# Editing a minibinder against a Death on curing protein

The starting design was an 89-residue helical minibinder, modelled with its first and third helices lying against a mostly helical surface of the Death on curing protein from Polynucleobacter.

Target sequence, possibly a single domain of the protein: MHFHLLDESDLVEIHDSVIGSHELQGLAVDKSLSGVLARLQNRINYGLMNDVFQYAACAGIFIAKAHCFNDANKRTAAAVVHLILLTHNYSPNFDNNDLGKWIVLVVNDALDEGQFAEFLRQTC

Starting binder sequence: SNKEERPLNILEKVNLALKAFDLLLELSGADLKDPNLKEEDFLKIIEEYRDDVEKMIDEQMGGVEVTQDQKEEVLKLTLKVFKAMKKDQ

Backbone model:
């Protein structure tokens, strides 16, 4: 199984598309996108991901938890999840607000990553 | 008998828990941003409005027989939703 991988420019472009002009732009102090992408790649290499929904769930949660941006980290994570599904030929049928709520629940341990992947699988 | 008996799937459970969370805040007038609103306070809100939540569950799941055990499972998840939303403040 291989996936369409993200790079730093993808993350910046996605973040720019979801952040409002009145919000604090750019990367947080002492944060880098290369670190979060390296951890995602390691998880893919050693994580035994069986489908794109596990990949999208993992990517979304890593980006949300990394807090690389000053603002819009969870919105960026949601947009990343959506993009991964679209680039792998799925047509997700969920509201972006609902997706953001799921990310909050997983990040704060109300749900686990596997349950998030199953939600994505059921909505595509 | 026109009601189906089956387990709730994860999508149904989470959607019900999110609706229950919103309903409980609406009915109680509690403010999620209030730092004095603790888990024990939300448990009291659950018990005060339990009947309203269980009615909402039955209405949302028309055509499915939702057991008391399944309703309790949804309410336990609703508490987890509260804790997660408080952490995310």
């Amino acid at each position: 199984m291989h996936f369409h991988l993200l790079d730093e420019s993808d993350l910046v472009e996605i973040h720019d598309s979801v952040i409002g002009s009145h919000e604090l732009q750019g990367l947080a102090v002492d944060k880098s996108l290369s670190g979060v992408l390296a951890r995602l790649q390691n998880r893919i290499n050693y994580g035994l991901m069986n489908d794109v929904f596990q990949y999208a769930a993992c990517a979304g949660i890593f980006i949300a938890k990394a807090h690389c941006f000053n603002d819009a980290n969870k919105r960026t994570a949601a947009a990343v999840v959506h993009l991964i599904l679209l680039t792998h030929n799925y047509s997700p049928n969920f509201d972006n607000n609902d997706l953001g709520k799921w990310i909050v629940l997983v990040v704060n341990d109300a749900l686990d990553e596997g349950q998030f992947a199953e939600f994505l699988r059921q909505t595509c | 008998s026109n009601k189906e008996e089956r387990p709730l799937n994860i999508l149904e459970k989470v959607n019900l828990a999110l609706k229950a969370f919103d309903l409980l805040l609406e009915l109680s007038g509690a403010d999620l941003k209030d730092p004095n609103l603790k888990e024990e306070d939300f448990l009291k809100i659950i018990e005060e409005y339990r009947d309203d939540v269980e009615k909402m569950i039955d209405e949302q799941m028309g055509g499915v027989e939702v057991t008391q055990d399944q309703k309790e499972e949804v309410l336990k998840l609703t508490l987890k939703v509260f804790k997660a939303m408080k952490k995310d403040q």

On binder helix 1, Ile10 rested against the target's Gln115, Leu11 against Phe119, Val14 against Trp102 and Leu111, and Leu18 against Lys101. On helix 3, Lys80 met the target's Ala110, Val81 and Ala84 shared Leu105, Met85 touched Val104, and Lys87 lay against Asn108. Binder Asp88 formed a salt bridge with target Lys74, a hydrogen bond to Asn108 and a contact with Val104.

All structures and binding effects described here were computed, and only experiments could confirm them. Each variant was made by editing the working design, the best binder up to that point.

## Tyrosine in place of Met85

The variant was about level with the starting design by the score and was not kept. The aromatic ring on helix 3 reached target Leu105 as well as Val104. Binder Ile10 also gained target Glu118, while binder Leu18 lost Lys101, so gains and losses may have cancelled.

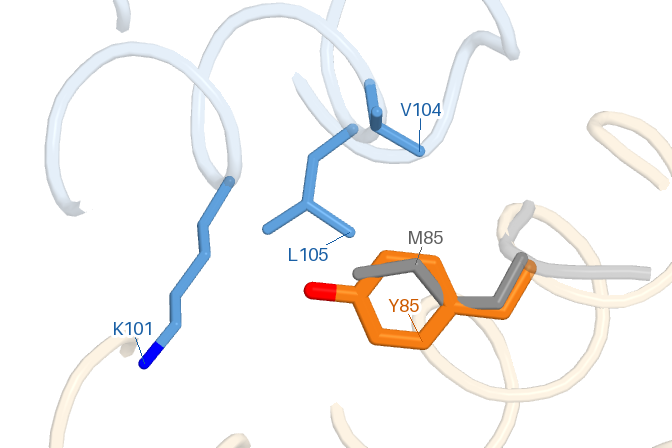
Tyrosine (orange) in place of Met85 (gray), with target Lys101, Val104 and Leu105 in blue. Dashes in these pictures mark polar contacts in a single prediction; only those that persist from model to model count as bonds in the text.

## Isoleucine in place of Val81, arginine in place of Lys87, tyrosine in place of Asp88

These helix 3 edits underperformed badly in silico, leaving no reliable model of the complex. Tyrosine could not reproduce the aspartate's salt bridge to target Lys74, a plausible cause, though the larger residues facing target Leu105 and Asn108 may also have interfered.

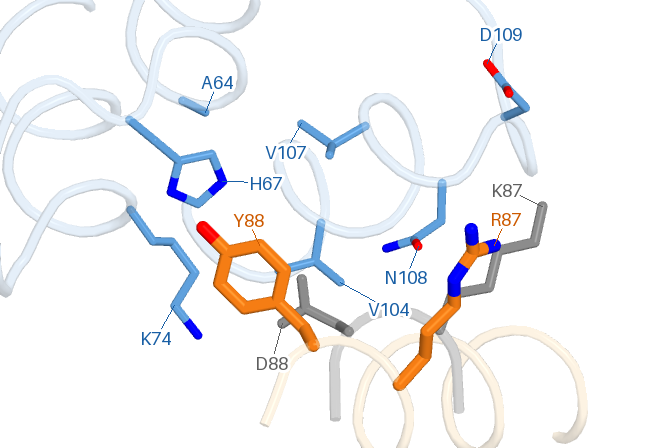
Tyrosine in place of Asp88 and arginine in place of Lys87, near target Lys74, Val104, Asn108 and Asp109.

## Proline in place of Gly62

Predicted binding hardly moved, and the starting design stayed. Neither residue made lasting contact with the target from this loop. Elsewhere, binder Ile10 picked up target Glu118 and binder Met85 let go of Val104.

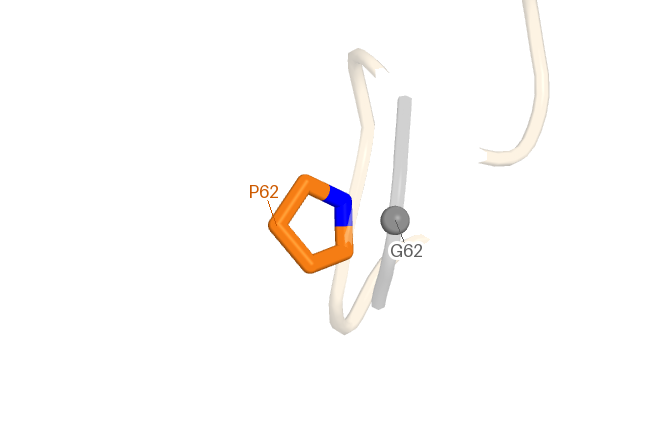
Proline in place of Gly62, with no target residue nearby.

## Lysine in place of Leu11, glycine in place of Ala20, tyrosine in place of Met85

This variant outperformed the start in silico and became the working design. Lys11 kept the leucine's contact with target Phe119, reached Thr123 and made a backbone hydrogen bond with Gln122. Lysine can lay its hydrocarbon stem against a ring while leaving its charge in water.

Tyr85 again spanned target Val104 and Leu105, binder Asn9 and Ile10 gained Gln122 and Glu118 respectively, and position 20 stayed off the interface. Since Tyr85 alone had made little difference, the gain presumably needed at least one of the other edits.

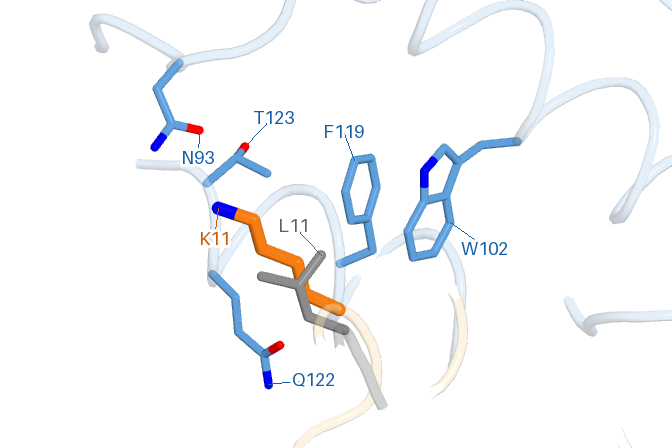
Lysine in place of Leu11, near target Phe119, Gln122 and Thr123.

## Aspartate in place of Asn9, phenylalanine in place of Leu18, tyrosine in place of Asp88

The combination was far inferior by the score, and its placement on the target was uncertain. Asn9 had rested on target Gln122, and Leu18 had only grazed Leu105. Losing Asp88's charge pairing with target Lys74 was again a suspect, but its effect was not isolated.

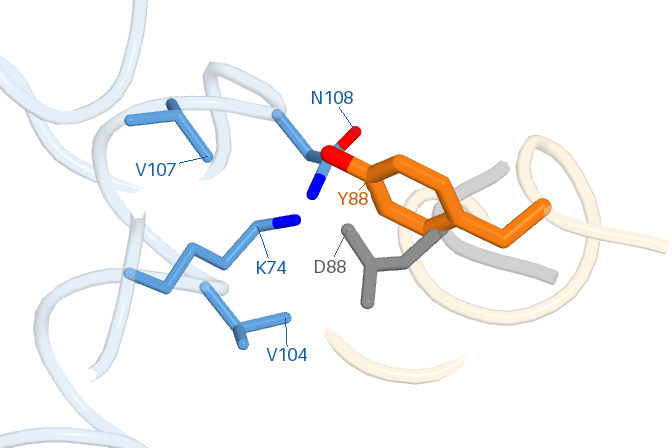
Tyrosine in place of Asp88, overlaid on the earlier design's pose beside target Lys74, Val104 and Asn108.

## Tyrosine in place of Ile10, threonine in place of Asn15, glycine in place of Ala84

Together these edits were predicted to diminish binding sharply, and no dependable pose emerged. Ile10 had nestled among target Trp102, Gln115, Glu118 and Phe119, where tyrosine may have been too large. Glycine removed the methyl group facing target Leu105 and could have loosened helix 3. Asn15 had merely brushed target Trp102.

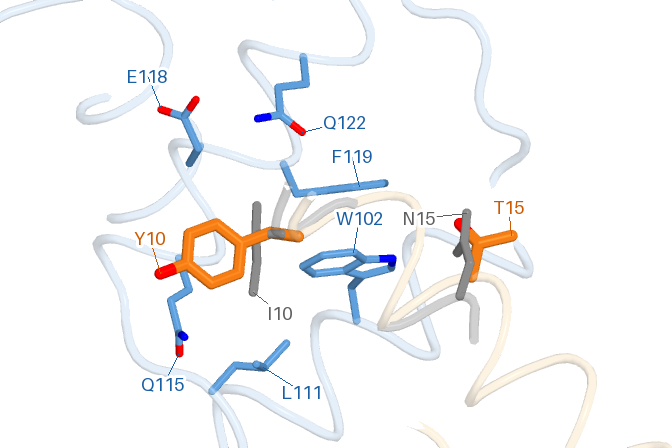
Tyrosine in place of Ile10 and threonine in place of Asn15, near target Trp102, Gln115 and Phe119.

## Phenylalanine in place of Lys11, glutamine in place of Tyr85, leucine in place of Asp88

The variant underperformed by a wide margin in silico and could not be placed with confidence. It gave up the lysine beside target Phe119, the ring over Val104 and Leu105, and the carboxylate that engaged Lys74 and Asn108. Any of these losses could have mattered.

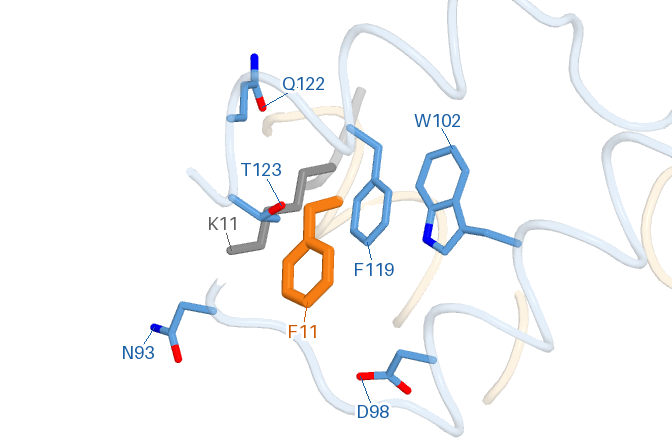
Phenylalanine in place of Lys11, near target Trp102, Phe119, Gln122 and Thr123.

## Isoleucine in place of Glu4

The edit was essentially neutral by the score and was not adopted. Charged or hydrophobic, this loop residue near the binder's amino terminus had no regular partner on the target.

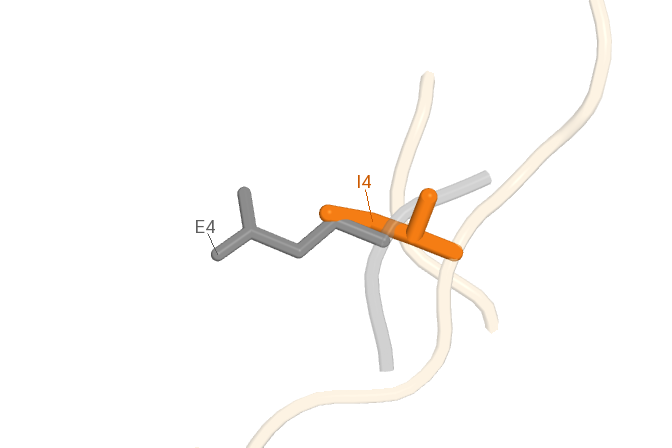
Isoleucine in place of Glu4, away from the target.

## Isoleucine in place of Ala84

This single edit was predicted to diminish binding greatly, and the binder no longer took up a well-defined pose. Alanine had sat directly against target Leu105. The likely explanation was crowding, with a bulky, branched side chain forced into room enough for a methyl group.

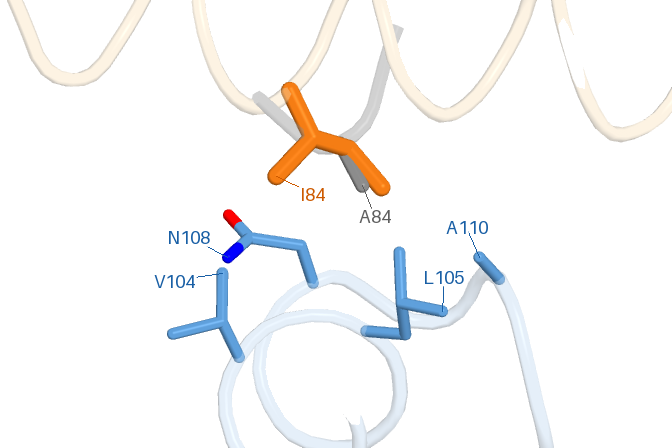
Isoleucine in place of Ala84, facing target Val104, Leu105, Asn108 and Ala110.

## Threonine in place of Asn9, glutamate in place of Leu18, methionine in place of Ile45

Superior by the score, this variant became the working design. The contacts did not readily explain why. Thr9 touched target Gln122 more lightly than asparagine had, binder Lys11 lost Thr123, and position 45 on helix 2 remained off the interface. Glu18 only skimmed target Lys101 and Leu105, although a negative charge near that lysine may have helped.

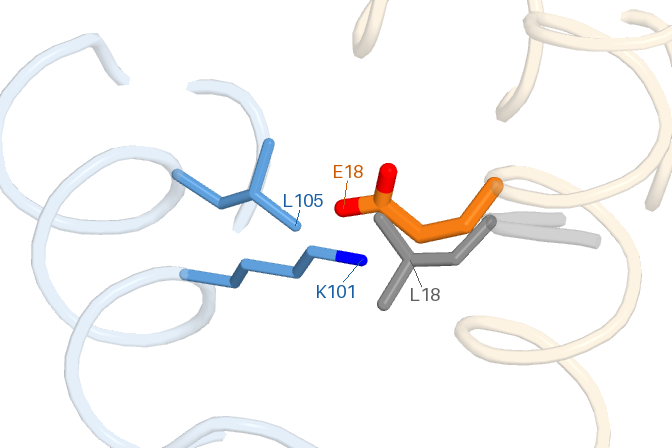
Glutamate in place of Leu18, near target Lys101 and Leu105.

## Arginine in place of Glu18, isoleucine in place of Leu77, glutamate in place of Asp88

In silico, these edits underperformed severely and gave no trustworthy pose. Arginine would have put a positive charge near target Lys101. Glutamate kept Asp88's charge, but its extra methylene may have spoiled the fit to target Lys74 and Asn108. Leu77 had been in only marginal contact with target Ala110 and Leu111.

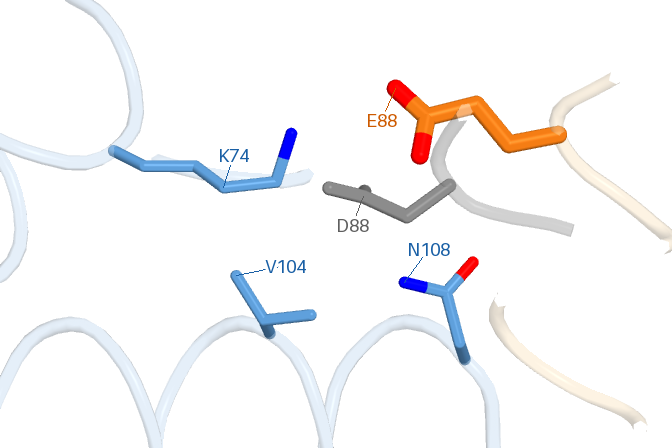
Glutamate in place of Asp88, overlaid on the earlier design's pose beside target Lys74, Val104 and Asn108.

## Glutamine in place of Thr9, phenylalanine in place of Lys11, glycine in place of Lys87

The result was far inferior by the score. Gln9 settled against target Gln122, and Phe11 covered Phe119, Gln122 and Thr123. Gly87, however, lost the salt bridge that Lys87 was by then making with target Asp109, along with most of the contact with Asn108. That loss, or glycine's flexibility in a helix, may have outweighed the added packing.

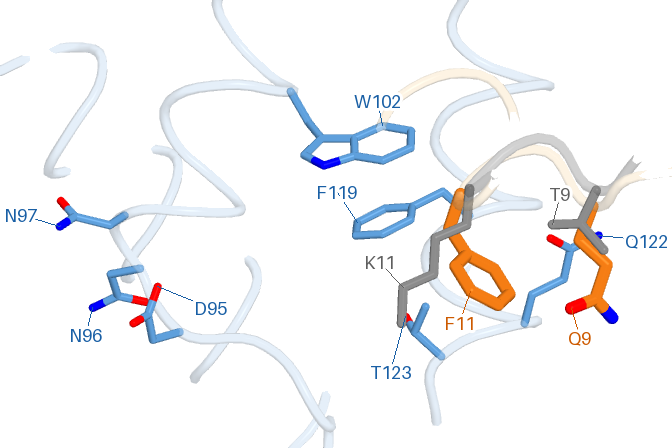
Phenylalanine in place of Lys11 and glutamine in place of Thr9, near target Phe119, Gln122 and Thr123.

## Isoleucine in place of Val64

The variant roughly matched the working design in silico and did not replace it. The added carbon went into a binder loop position that engaged the target neither before nor after.

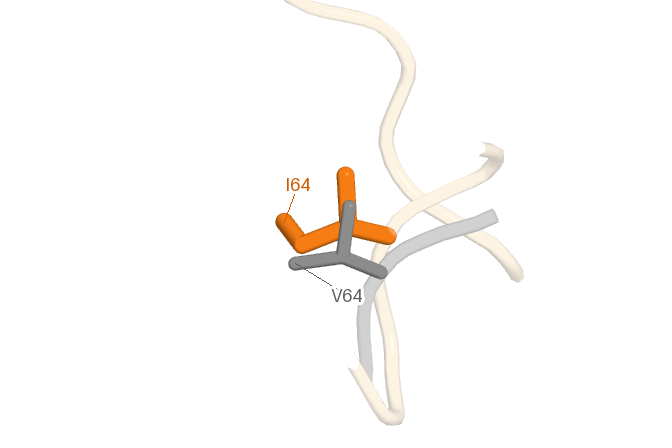
Isoleucine in place of Val64, with no target residue in range.

## Serine in place of Asn2

No appreciable change in binding was predicted, so Asn2 stayed. Both small polar residues lacked any persistent target contact from the binder's amino-terminal loop.

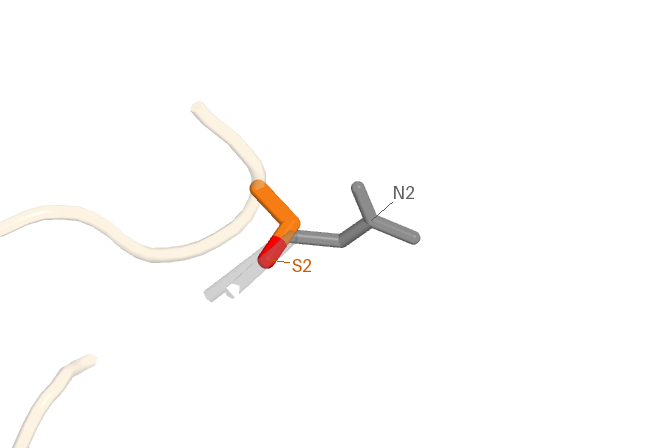
Serine in place of Asn2, with no target residue close by.

## Tyrosine in place of Ile10

On its own, this edit underperformed heavily in silico. Tyrosine retained target Gln115 but lost Trp102, Glu118 and Phe119. The long, flat side chain apparently could not occupy the niche that isoleucine had filled, which may also help explain the earlier variant containing it.

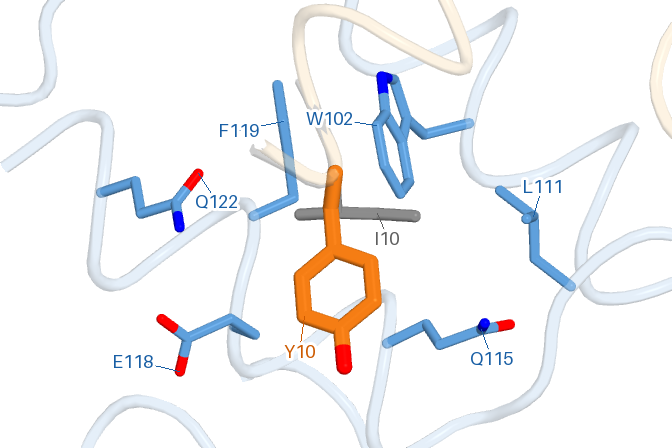
Tyrosine in place of Ile10, near target Trp102, Gln115, Glu118 and Phe119.

## Lysine in place of Thr9, histidine in place of Tyr85, arginine in place of Lys87

This set was inferior by the score. Lys9 lay against target Gln122, and Arg87 preserved the Asp109 salt bridge and Asn108 contact while adding a hydrogen bond to the Asn108 backbone. The smaller, more polar His85 scarcely reached target Val104 and Leu105, making weaker hydrophobic packing a likely contributor.

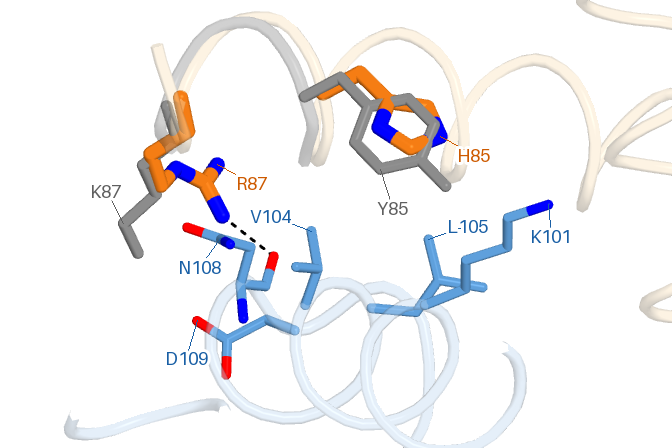
Arginine in place of Lys87 and histidine in place of Tyr85, near target Val104, Leu105, Asn108 and Asp109.

## Tyrosine in place of Ile10, alanine in place of Lys11, threonine in place of Lys80

These edits were predicted to diminish binding steeply, and the pose became uncertain. Tyr10 could have sufficed, given its effect alone. Shortening the lysines that had leaned on target Phe119 and Ala110 may have added to the damage.

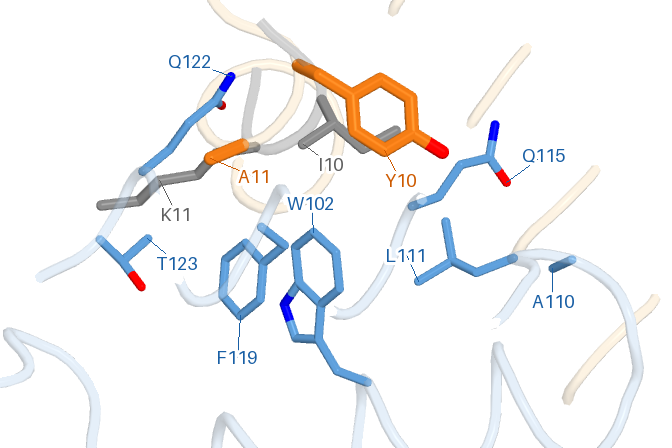
Tyrosine in place of Ile10 and alanine in place of Lys11, near target Trp102, Gln115 and Phe119.

## Methionine in place of Phe21

The edit was predicted to boost binding and was carried forward. Neither residue made steady contact with the target, but binder Glu18, about a turn away on helix 1, now lay against target Lys101 and formed a salt bridge with it. Flexible methionine may have let the helix or its side chains settle into that arrangement.

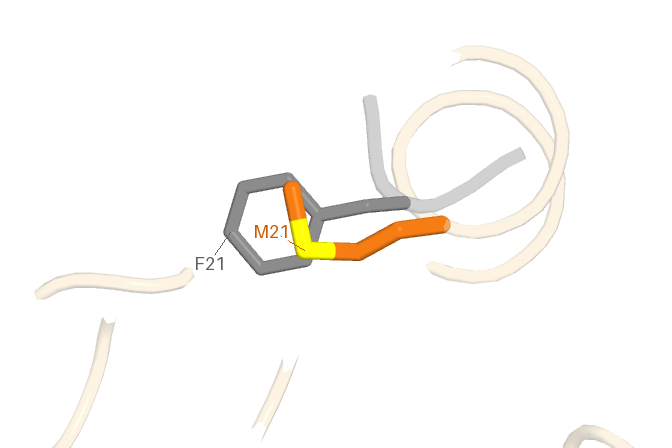
Methionine in place of Phe21, with no target residue near enough to show.

## Leucine in place of Val14, aspartate in place of Glu18, histidine in place of Asp88

The variant greatly underperformed the working design in silico, yielding no convincing complex. Leucine may have crowded target Trp102 and Leu111, the shorter aspartate may have fallen short of Lys101, and histidine offered Lys74 no negative charge. Their effects could not be separated.

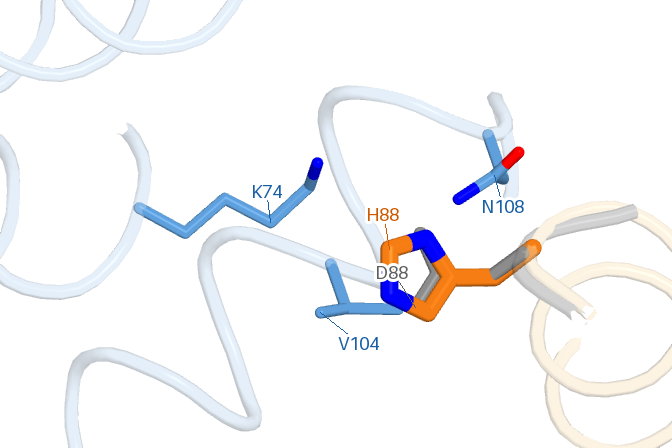
Histidine in place of Asp88, near target Lys74, Val104 and Asn108.

## What the target wants from a binder

The best design was the one that acquired Met21, and it was far superior to the start by the score, with a confidently predicted interface. It also carried Thr9, Lys11, Glu18, Gly20, Met45 and Tyr85.

Final binder sequence: SNKEERPLTIKEKVNLAEKGMDLLLELSGADLKDPNLKEEDFLKMIEEYRDDVEKMIDEQMGGVEVTQDQKEEVLKLTLKVFKAYKKDQ

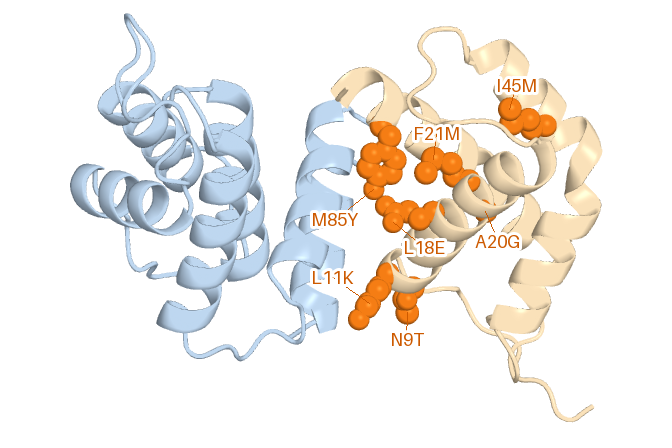
The final complex, with the target pale blue, the binder pale orange and side chains that differ from the start as orange spheres.

On binder helix 1, the predictions favored compact aliphatic residues, Ile10 and Val14, against the target surface around Trp102, with Lys11 lying along Phe119. On helix 3, they favored a small Ala84 against target Leu105, flanked by Val81 and by Tyr85, which also covered Val104. Complementary charges bordered this packing: binder Glu18 with target Lys101, Lys87 with Asp109, and Asp88 with Lys74. Methionine at position 21 appeared to help indirectly.

The clearest things to avoid were tyrosine at position 10 and isoleucine at 84, each predicted to be very harmful alone. Every variant that replaced Asp88, even with glutamate, also fared far worse, as did those with glycine at 84 or 87, although all carried other edits. Loop edits away from the target offered no predicted benefit.